# Nanobody design against an HTH araC/xylS-type domain-containing protein from Bacillota

Target sequence: MRIQDIADELYLNANYLSEIFRQHEGLTITDFILREKVGLTKNLLSYSPYSYSEIAAYLGFSSQSHLGKTFKKHTGMTLKQYRDQFGVREF

Starting nanobody, numbered sequentially along the chain: QVQLQESGGGLVQAGGSLRVSCAASGRGPLLYAMAWFRQAPGKEREFLAAMYFSGITVYGDSVRGRFTISRDYAKNSVDLQLDGLRPEDTAVYYCAALRPLQLRLGEENVAYWGQGTQVTVSS

Structure prediction before any mutation:
Amino acid sequence: MRIQDIADELYLNANYLSEIFRQHEGLTITDFILREKVGLTKNLLSYSPYSYSEIAAYLGFSSQSHLGKTFKKHTGMTLKQYRDQFGVREF
Amino acid sequence: QVQLQESGGGLVQAGGSLRVSCAASGRGPLLYAMAWFRQAPGKEREFLAAMYFSGITVYGDSVRGRFTISRDYAKNSVDLQLDGLRPEDTAVYYCAALRPLQLRLGEENVAYWGQGTQVTVSS
Repeated sequence: MRIQDIADELYLNANYLSEIFRQHEGLTITDFILREKVGLTKNLLSYSPYSYSEIAAYLGFSSQSHLGKTFKKHTGMTLKQYRDQFGVREF
Repeated sequence: QVQLQESGGGLVQAGGSLRVSCAASGRGPLLYAMAWFRQAPGKEREFLAAMYFSGITVYGDSVRGRFTISRDYAKNSVDLQLDGLRPEDTAVYYCAALRPLQLRLGEENVAYWGQGTQVTVSS
């Protein structure tokens, strides 16, 4: 994930972005976005039938492998482990 | 489609407290960051608070530590605790689901709105 991609989406509302980081000292924009992507990945694994590659593409990861490494770094679990433990079976 | 249903509004005396709740329904729960807004008569809709997927919260300046947003995962709800209420807090309070990966807090980034719940603070 690149800062340019974030800036392009948020440029017109820099005040709102600044407010997040004013209220959360020490949080970088890159870390915030990554944490959000991990949180949404958990929800997609739990509540959607999307494949790992579809999740990676939707959230702007360069590959399923990149998503998987990032997810494991932040959660301690693989994508499969998480879906097996927390996934809804009604797919 | 996500459907949002607010509850918990009502009449309360100045200095009192109230808790408003937003239950999400529909397919694929919790695919959105959640926010609260309010609109007083004759005024523009005002951002109050947001809770992101990571658990990070952001508050509008007008609430100054009086309001607290929280998420109840068991109920699939996002609540706003309203403390130290004043007549100026009288408004319709709206729950909102924010478009994913959008960090703008304005109403232009809202994917779905609730119907609103009235909070009236008497002096």

Every structure and binding outcome described here was computed rather than measured.

## Trial 1

The nanobody received I56P and Y59L in CDR2 and L105I in CDR3. Ile56 had rested against target His24, Leu27 and Phe32, Tyr59 had a backbone hydrogen bond to target Gln23, and Leu105 had no stable partner. The variant scored below the starting design, which remained the reference. No reliable binding mode emerged, possibly because proline restricted the CDR2 backbone.

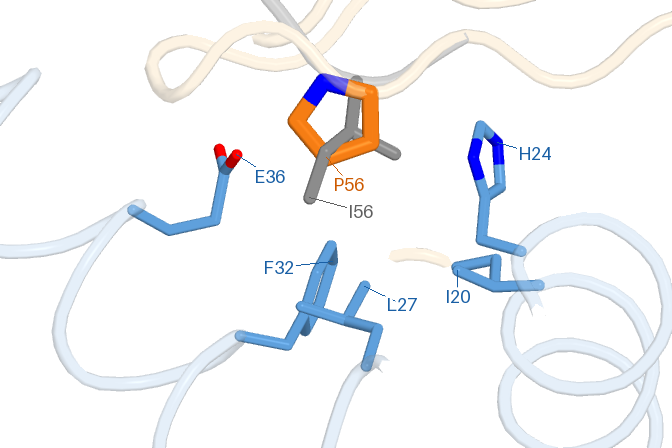
I56P near target His24, Leu27 and Phe32, with the old side chain in gray, the new one in orange and target residues in blue. The close-ups each come from a single predicted structure, whose polar contacts are dashed; the text follows the consensus of the predictions, so the two can differ.

## Trial 2

F53K was paired with E108F. In CDR2, Phe53 had lain against target Gly39 and Leu40, its backbone hydrogen-bonded to target Glu36, while Glu108 in CDR3 made no lasting contact. The pair was computed to be unfavorable, and its placement was uncertain. A charged lysine may have suited that nonpolar patch poorly.

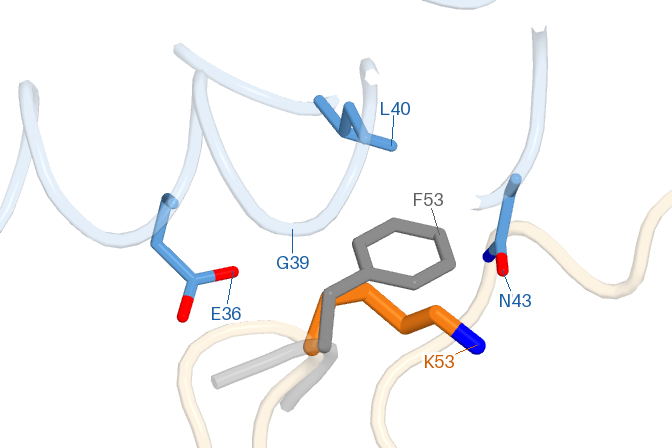
F53K beside target Glu36, Gly39 and Leu40.

## Trial 3

Y59L was combined with L103R and E108D in CDR3. Tyr59 had supplied the backbone bond to target Gln23, Leu103 had grazed target Leu10, and Glu108 had no regular partner. This design scored below the reference. Without a dependable model of the complex, the cause stayed unclear.

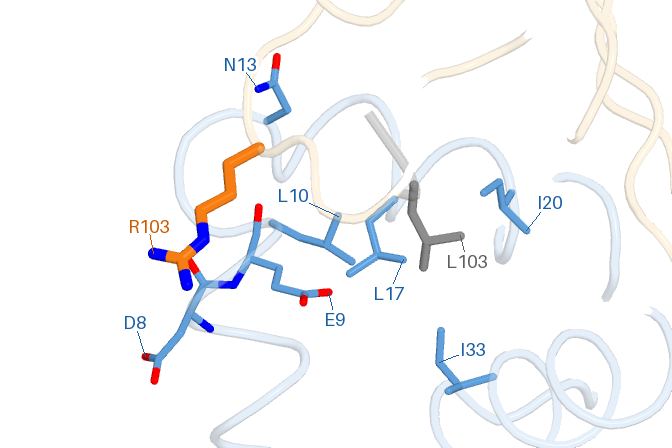
L103R laid onto the reference pose, near target Glu9, Leu10 and Asn13.

## Trial 4

Next came F53L, S54H and R104N. Phe53 had covered target Gly39 and Leu40, and Arg104 in CDR3 had brushed target Leu12 and Asn13. Ser54 had sat against target Arg35, hydrogen-bonding to target Glu36 through both backbone and side chain. The set was computed to be unfavorable and could not be placed reliably. Histidine may have been too large to reproduce serine's bonding.

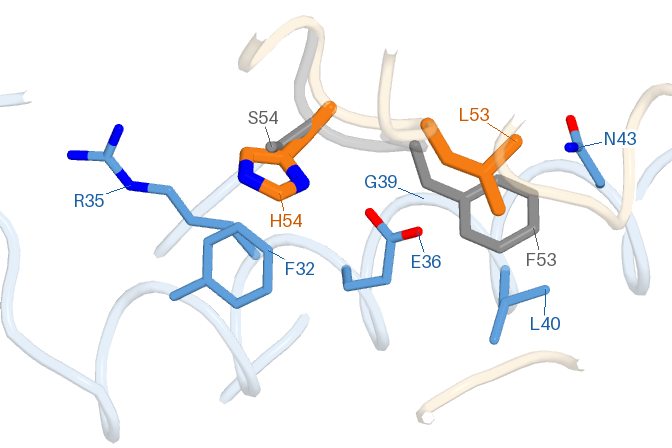
F53L and S54H near target Arg35, Glu36 and Leu40.

## Trial 5

L30T and L31Q in CDR1 accompanied S54K. Leu30 had a backbone bond to target Asn43, Leu31 lightly touched target Leu40, Asn43 and Leu44, and Ser54 held target Glu36. The result scored below the reference, with no convincing pose. Plausibly, CDR1 lost useful nonpolar surface, or lysine sat badly beside the positive target Arg35.

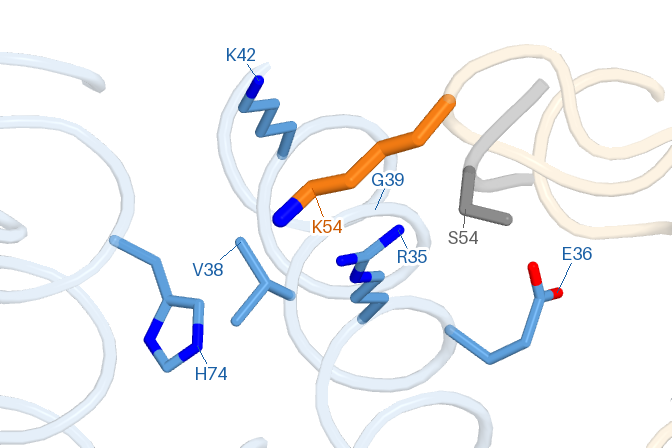
S54K laid onto the reference pose, beside target Arg35 and Glu36.

## Trial 6

This trial made F53T, P100Y and L105I. Phe53 had contacted target Glu36, Gly39 and Leu40. In CDR3, Pro100 had only skimmed target Leu40, and Leu105 had no steady contact. The variant scored about level with the reference and was not kept.

Thr53 added hydrogen bonds to target Glu36 and kept target Gly39, but lost target Leu40, which binder Leu31 now leaned on. Tyr100 met target Leu10 and hydrogen-bonded to target Glu36, while Ile105 found no partner. The polar gains may simply have offset lost packing at position 53.

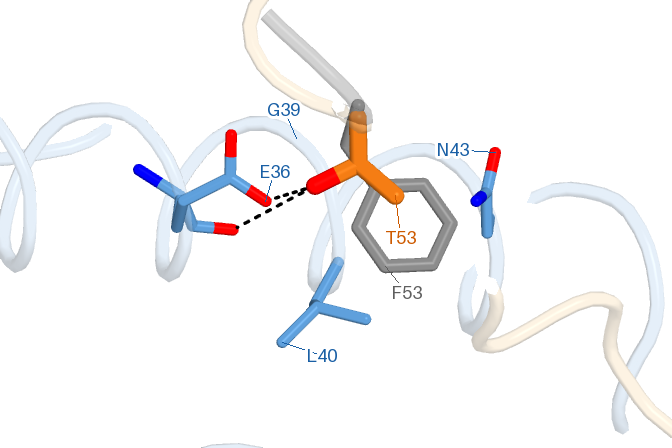
F53T with target Glu36, Gly39 and Leu40.

## Trial 7

L30I and F53I were tested together. Leu30 had offered a backbone bond to target Asn43, and Phe53 had bonded to target Glu36 while covering target Gly39 and Leu40. The pair was computed to be favorable and became the reference.

Ile30 kept its bond and added packing against target Asn43 and Tyr47. Ile53 preserved the phenylalanine's contacts, and binder Arg104 gained target Tyr16. The branched side chain at 30 may have fitted the helix surface better, although neither replacement was tested alone.

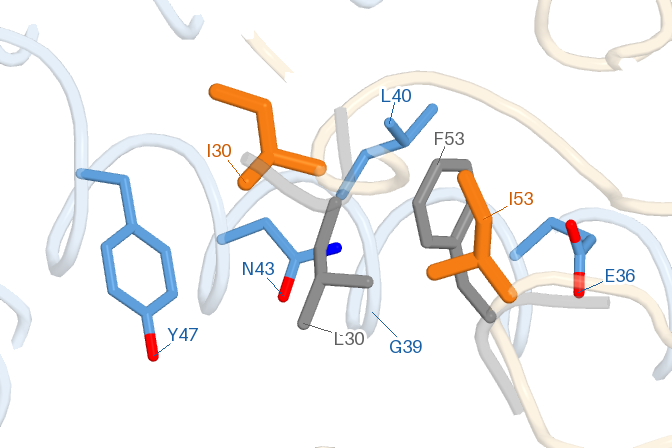
F53I and L30I with target Glu36, Leu40, Asn43 and Tyr47.

## Trial 8

I53L was joined by L101F in CDR3. Ile53 had sat on target Gly39 and Leu40, and Leu101 against target Leu10, Glu36 and Leu40. The variant scored far below the reference and yielded no trustworthy complex. Both residues bordered target Leu40, so reshaping them together may have disturbed the fit in this background.

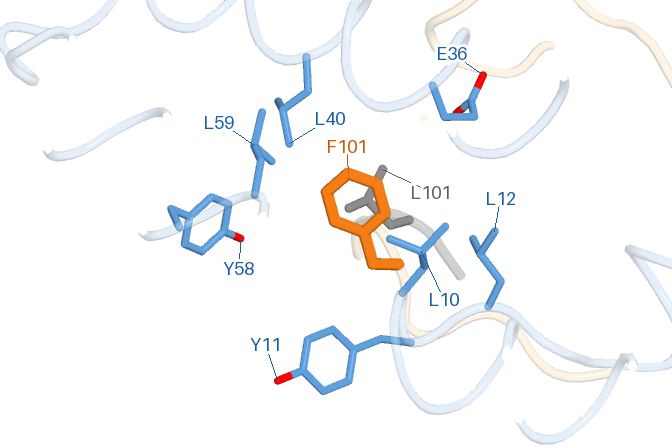
L101F near target Leu10, Glu36 and Leu40.

## Trial 9

The replacements were I56L, T57R and L105T. Ile56 had touched target His24 and Phe32, Thr57 had a backbone bond to target His24, and Leu105 now rested on target Tyr16. They were computed to be strongly unfavorable, leaving the pose unresolved. A long arginine may have disturbed CDR2, or threonine may have covered the target tyrosine less well.

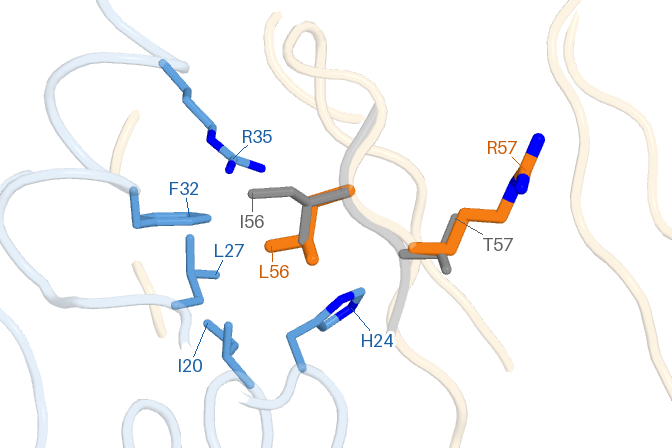
I56L and T57R laid onto the reference pose, near target His24, Leu27 and Phe32.

## Trial 10

L31F, Y52S and the reversion I53F came next. Leu31 had contacted target Leu44, Tyr52 in CDR2 had spanned target Ile20, Phe32 and Glu36, and Ile53 had covered target Gly39 and Leu40. This combination scored far below the reference, without a credible pose. Losing the broad aromatic surface of Tyr52 was a likely contributor.

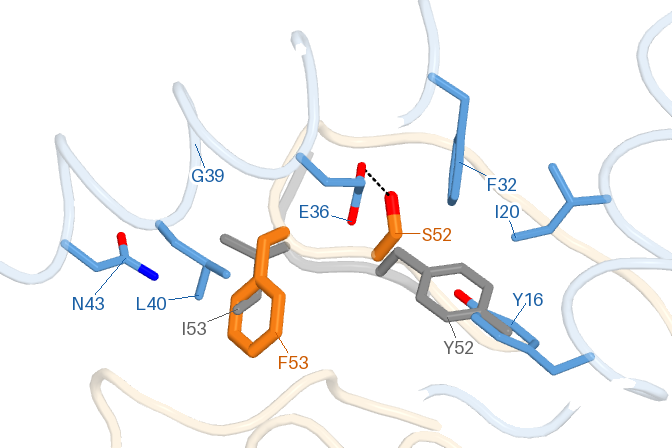
I53F and Y52S near target Ile20, Phe32, Glu36 and Leu40.

## Trial 11

I53L and I56L were combined with A111D in CDR3. Ile53 had contacted target Glu36, Gly39 and Leu40, Ile56 had touched target His24 and Phe32, and Ala111 had no stable partner. The design scored above the reference and replaced it.

The nanobody shifted on the target. Leu53 retained the old contacts, Leu56 lay against target Ile20, His24 and Leu27, and Asp111 made no steady contact. CDR3 reached further: binder Arg99 met target Ile6, binder Pro100 met target Ile3, and binder Leu101 met target Ala7. This wider nonpolar coverage probably helped. Both leucines had appeared in lower-scoring variants, so their effect seemed to depend on the accompanying replacements.

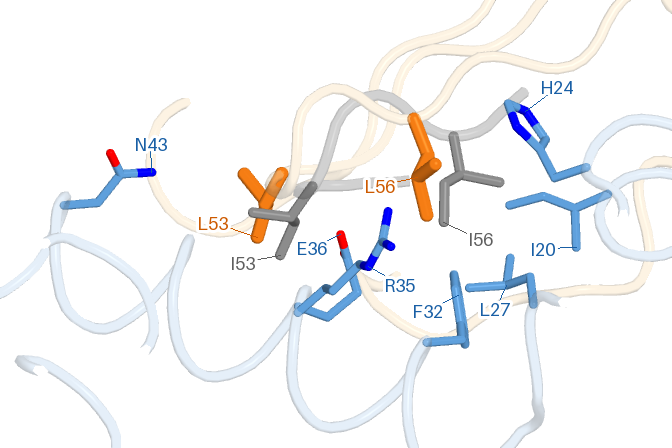
I56L and I53L with target Ile20, His24, Leu27 and Glu36.

## Trial 12

I30T, S54D and V58Q were introduced together. Ile30 had packed against target Asn43 and Tyr47, Ser54 had engaged target Arg35 and Glu36, and Val58 in CDR2 had touched target Glu19 and Ile20. The outcome was computed to be strongly unfavorable, with no reliable placement. Aspartate may have repelled target Glu36, while the other two replacements made packing residues more polar.

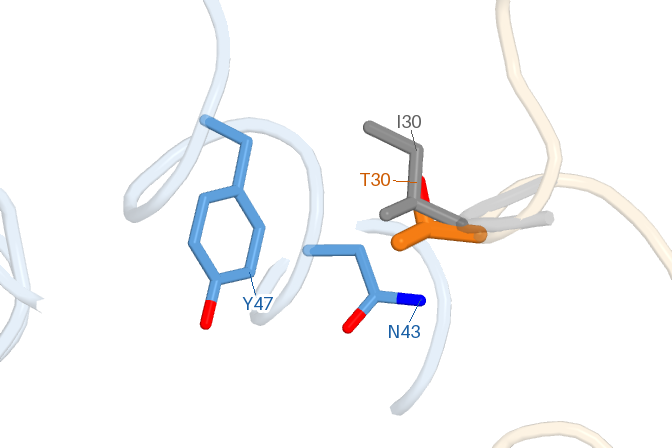
I30T laid onto the reference pose, beside target Asn43 and Tyr47.

## Trial 13

This variant carried L53H, L101F and L103N. Leu53 had covered target Gly39 and Leu40. Leu101 had nestled among target Ile6, Ala7, Leu10, Phe32, Ile33 and Glu36. Leu103 had packed against target Leu10, Ser18, Phe21 and Phe32, with a backbone bond to that serine. It scored far below the reference.

His53 kept the leucine's contacts, but the pose moved. Asn103 had no stable partner, Phe101 touched only target Glu36 and Lys37, and binder Arg99 and Pro100 lost target Ile6 and Ile3. New framework contacts with target Tyr16 did not compensate. Removing a hydrophobic anchor at 103 may have loosened CDR3 as a whole.

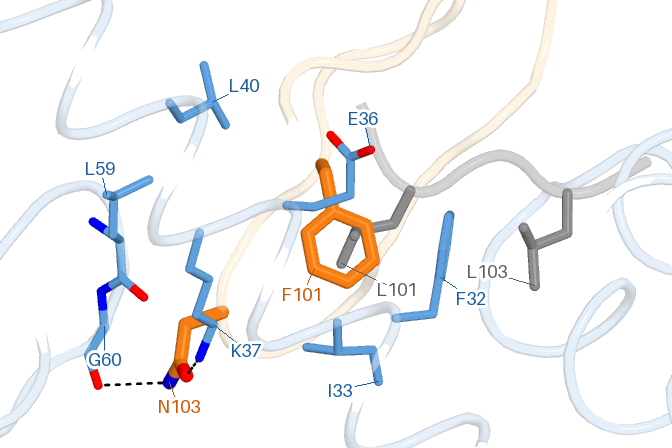
L101F and L103N near target Phe32, Glu36 and Lys37, with the old binder laid onto the new pose.

## Trial 14

Y52N, L53Y and L103F altered two loops. Tyr52 had spanned target Ile20, Phe32 and Glu36, Leu53 had rested on target Gly39 and Leu40, and Leu103 had occupied the patch around target Phe21. The trio was computed to be very unfavorable and gave no dependable structure. Asparagine probably could not replace the tyrosine's packing, and the new rings may have crowded their sites.

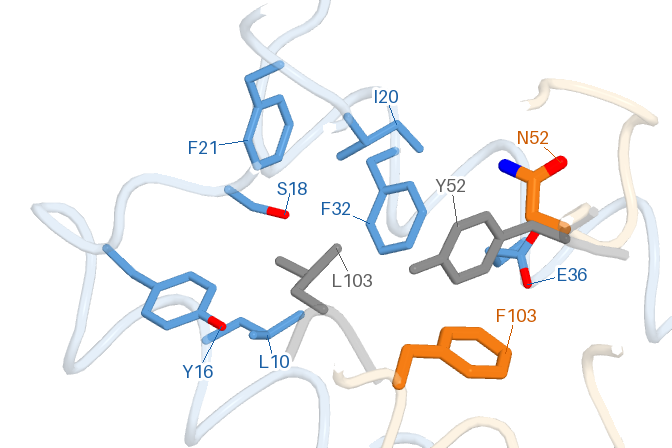
L103F and Y52N laid onto the reference pose, near target Ile20, Phe21 and Phe32.

## Trial 15

Y52H, T57Q and Y59H all fell in CDR2. Tyr52 had lain against target Ile20, Phe32 and Glu36, while Thr57 and Tyr59 made backbone bonds to target His24 and Gln23. The variant scored far below the reference.

Both backbone bonds survived in a shifted pose. His52 hydrogen-bonded to target Tyr16 and Glu36 but left target Ile20 and Phe32, and binder Leu56 lost target Leu27. The new polar bonds apparently did not repay the lost hydrophobic packing.

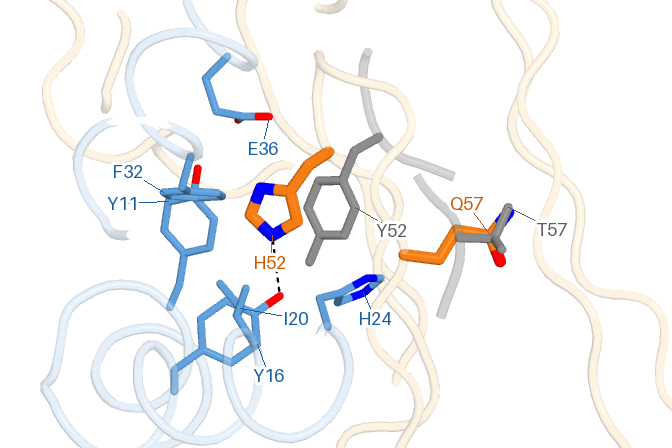
Y52H and T57Q with target Tyr16, Ile20, His24 and Glu36.

## Trial 16

P29A in CDR1 accompanied L101F and G106R in CDR3. Pro29 and Gly106 had no steady contacts in the reference, whereas Leu101 sat among target Ile6, Ala7, Leu10, Phe32, Ile33 and Glu36. The set was computed to be favorable and was carried forward.

Phe101 kept all those partners and added target Ile3 and Lys37. Ala29 and Arg106 made no lasting contact, though indirect effects remained possible. The larger ring probably filled the pocket better. Its different fate in trials 8 and 13 suggested that it needed both the pose reached in trial 11 and a well-seated Leu103.

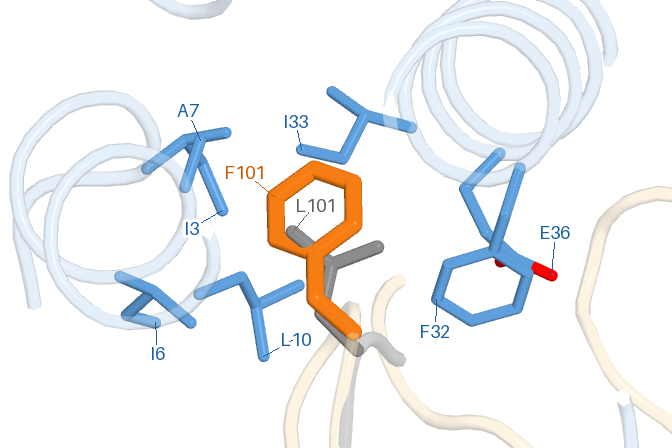
L101F among target Ile3, Ile6, Leu10, Phe32 and Ile33.

## Trial 17

T57I, P100T and L103F were tried together. Thr57 had bonded through its backbone to target His24, Pro100 had packed against target Met1, Ile3 and Leu40, and Leu103 against target Leu10, Ser18, Phe21 and Phe32. The design scored far below the reference, and its pose was uncertain. Losing proline may have relaxed CDR3, or phenylalanine may have overfilled the leucine's site.

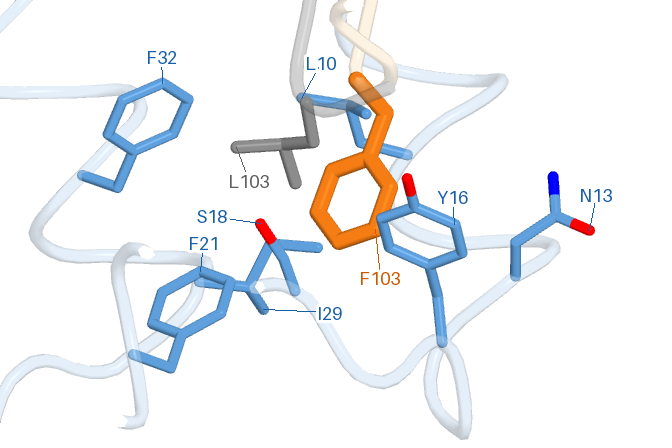
L103F laid onto the reference pose, near target Leu10, Phe21 and Phe32.

## Trial 18

L53I was combined with P100V and L103E. Leu53 had covered target Gly39 and Leu40, Pro100 had met target Met1, Ile3 and Leu40, and Leu103 had sat beside target Leu10, Phe21 and Phe32. These replacements were computed to be strongly unfavorable, with no credible binding mode. Burying glutamate among nonpolar residues was a plausible cost.

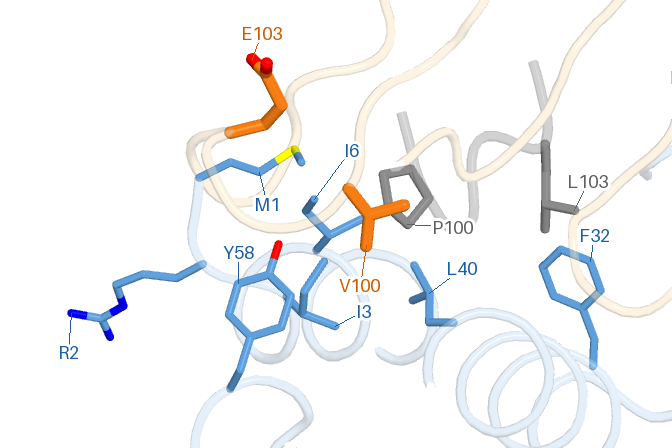
L103E and P100V laid onto the reference pose, near target Met1, Ile3, Phe32 and Leu40.

## What the predictions favored

The best design came from trial 16. It scored far above the start, had a confidently predicted interface, and carried P29A, L30I, F53L, I56L, L101F, G106R and A111D.

Final sequence: QVQLQESGGGLVQAGGSLRVSCAASGRGAILYAMAWFRQAPGKEREFLAAMYLSGLTVYGDSVRGRFTISRDYAKNSVDLQLDGLRPEDTAVYYCAALRPFQLRLREENVDYWGQGTQVTVSS

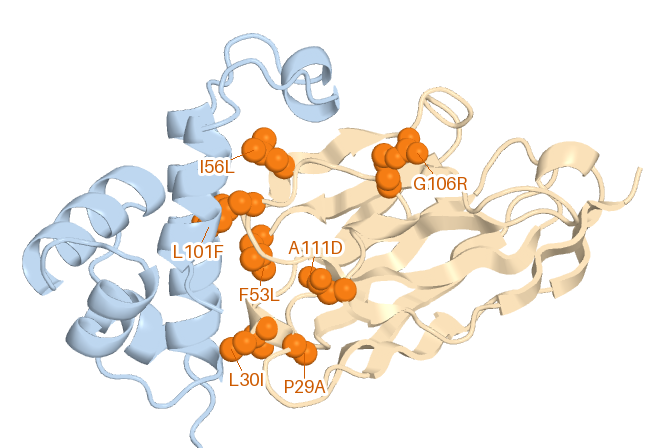
The final complex, with the target in pale blue, the binder in pale orange and side chains that differ from the start as orange spheres.

The predictions favored broad hydrophobic coverage by CDR3. Binder Pro100 lay against target Met1, Ile3 and Leu40, Phe101 filled the pocket around target Ile6, Leu10, Phe32 and Ile33, and Leu103 covered target Phe21. Binder Arg99 added a salt bridge to target Glu9.

In CDR2, they favored aromatic Tyr52 over target Ile20 and Phe32, aliphatic side chains at binder positions 53, 56 and 58, and small Ser54 bonding to target Glu36. Backbone bonds from binder residues 53, 57 and 59 completed that surface. In CDR1, Ile30 and Leu31 suited the helix bearing target Leu40, Asn43, Leu44 and Tyr47.

The predictions argued against smaller polar residues at binder position 52, bulky or charged ones at 54, and polar, charged or aromatic ones at 103. Because replacements always came in groups, these preferences remained inferences, and the same side chain could fare differently as its neighbors and the pose changed.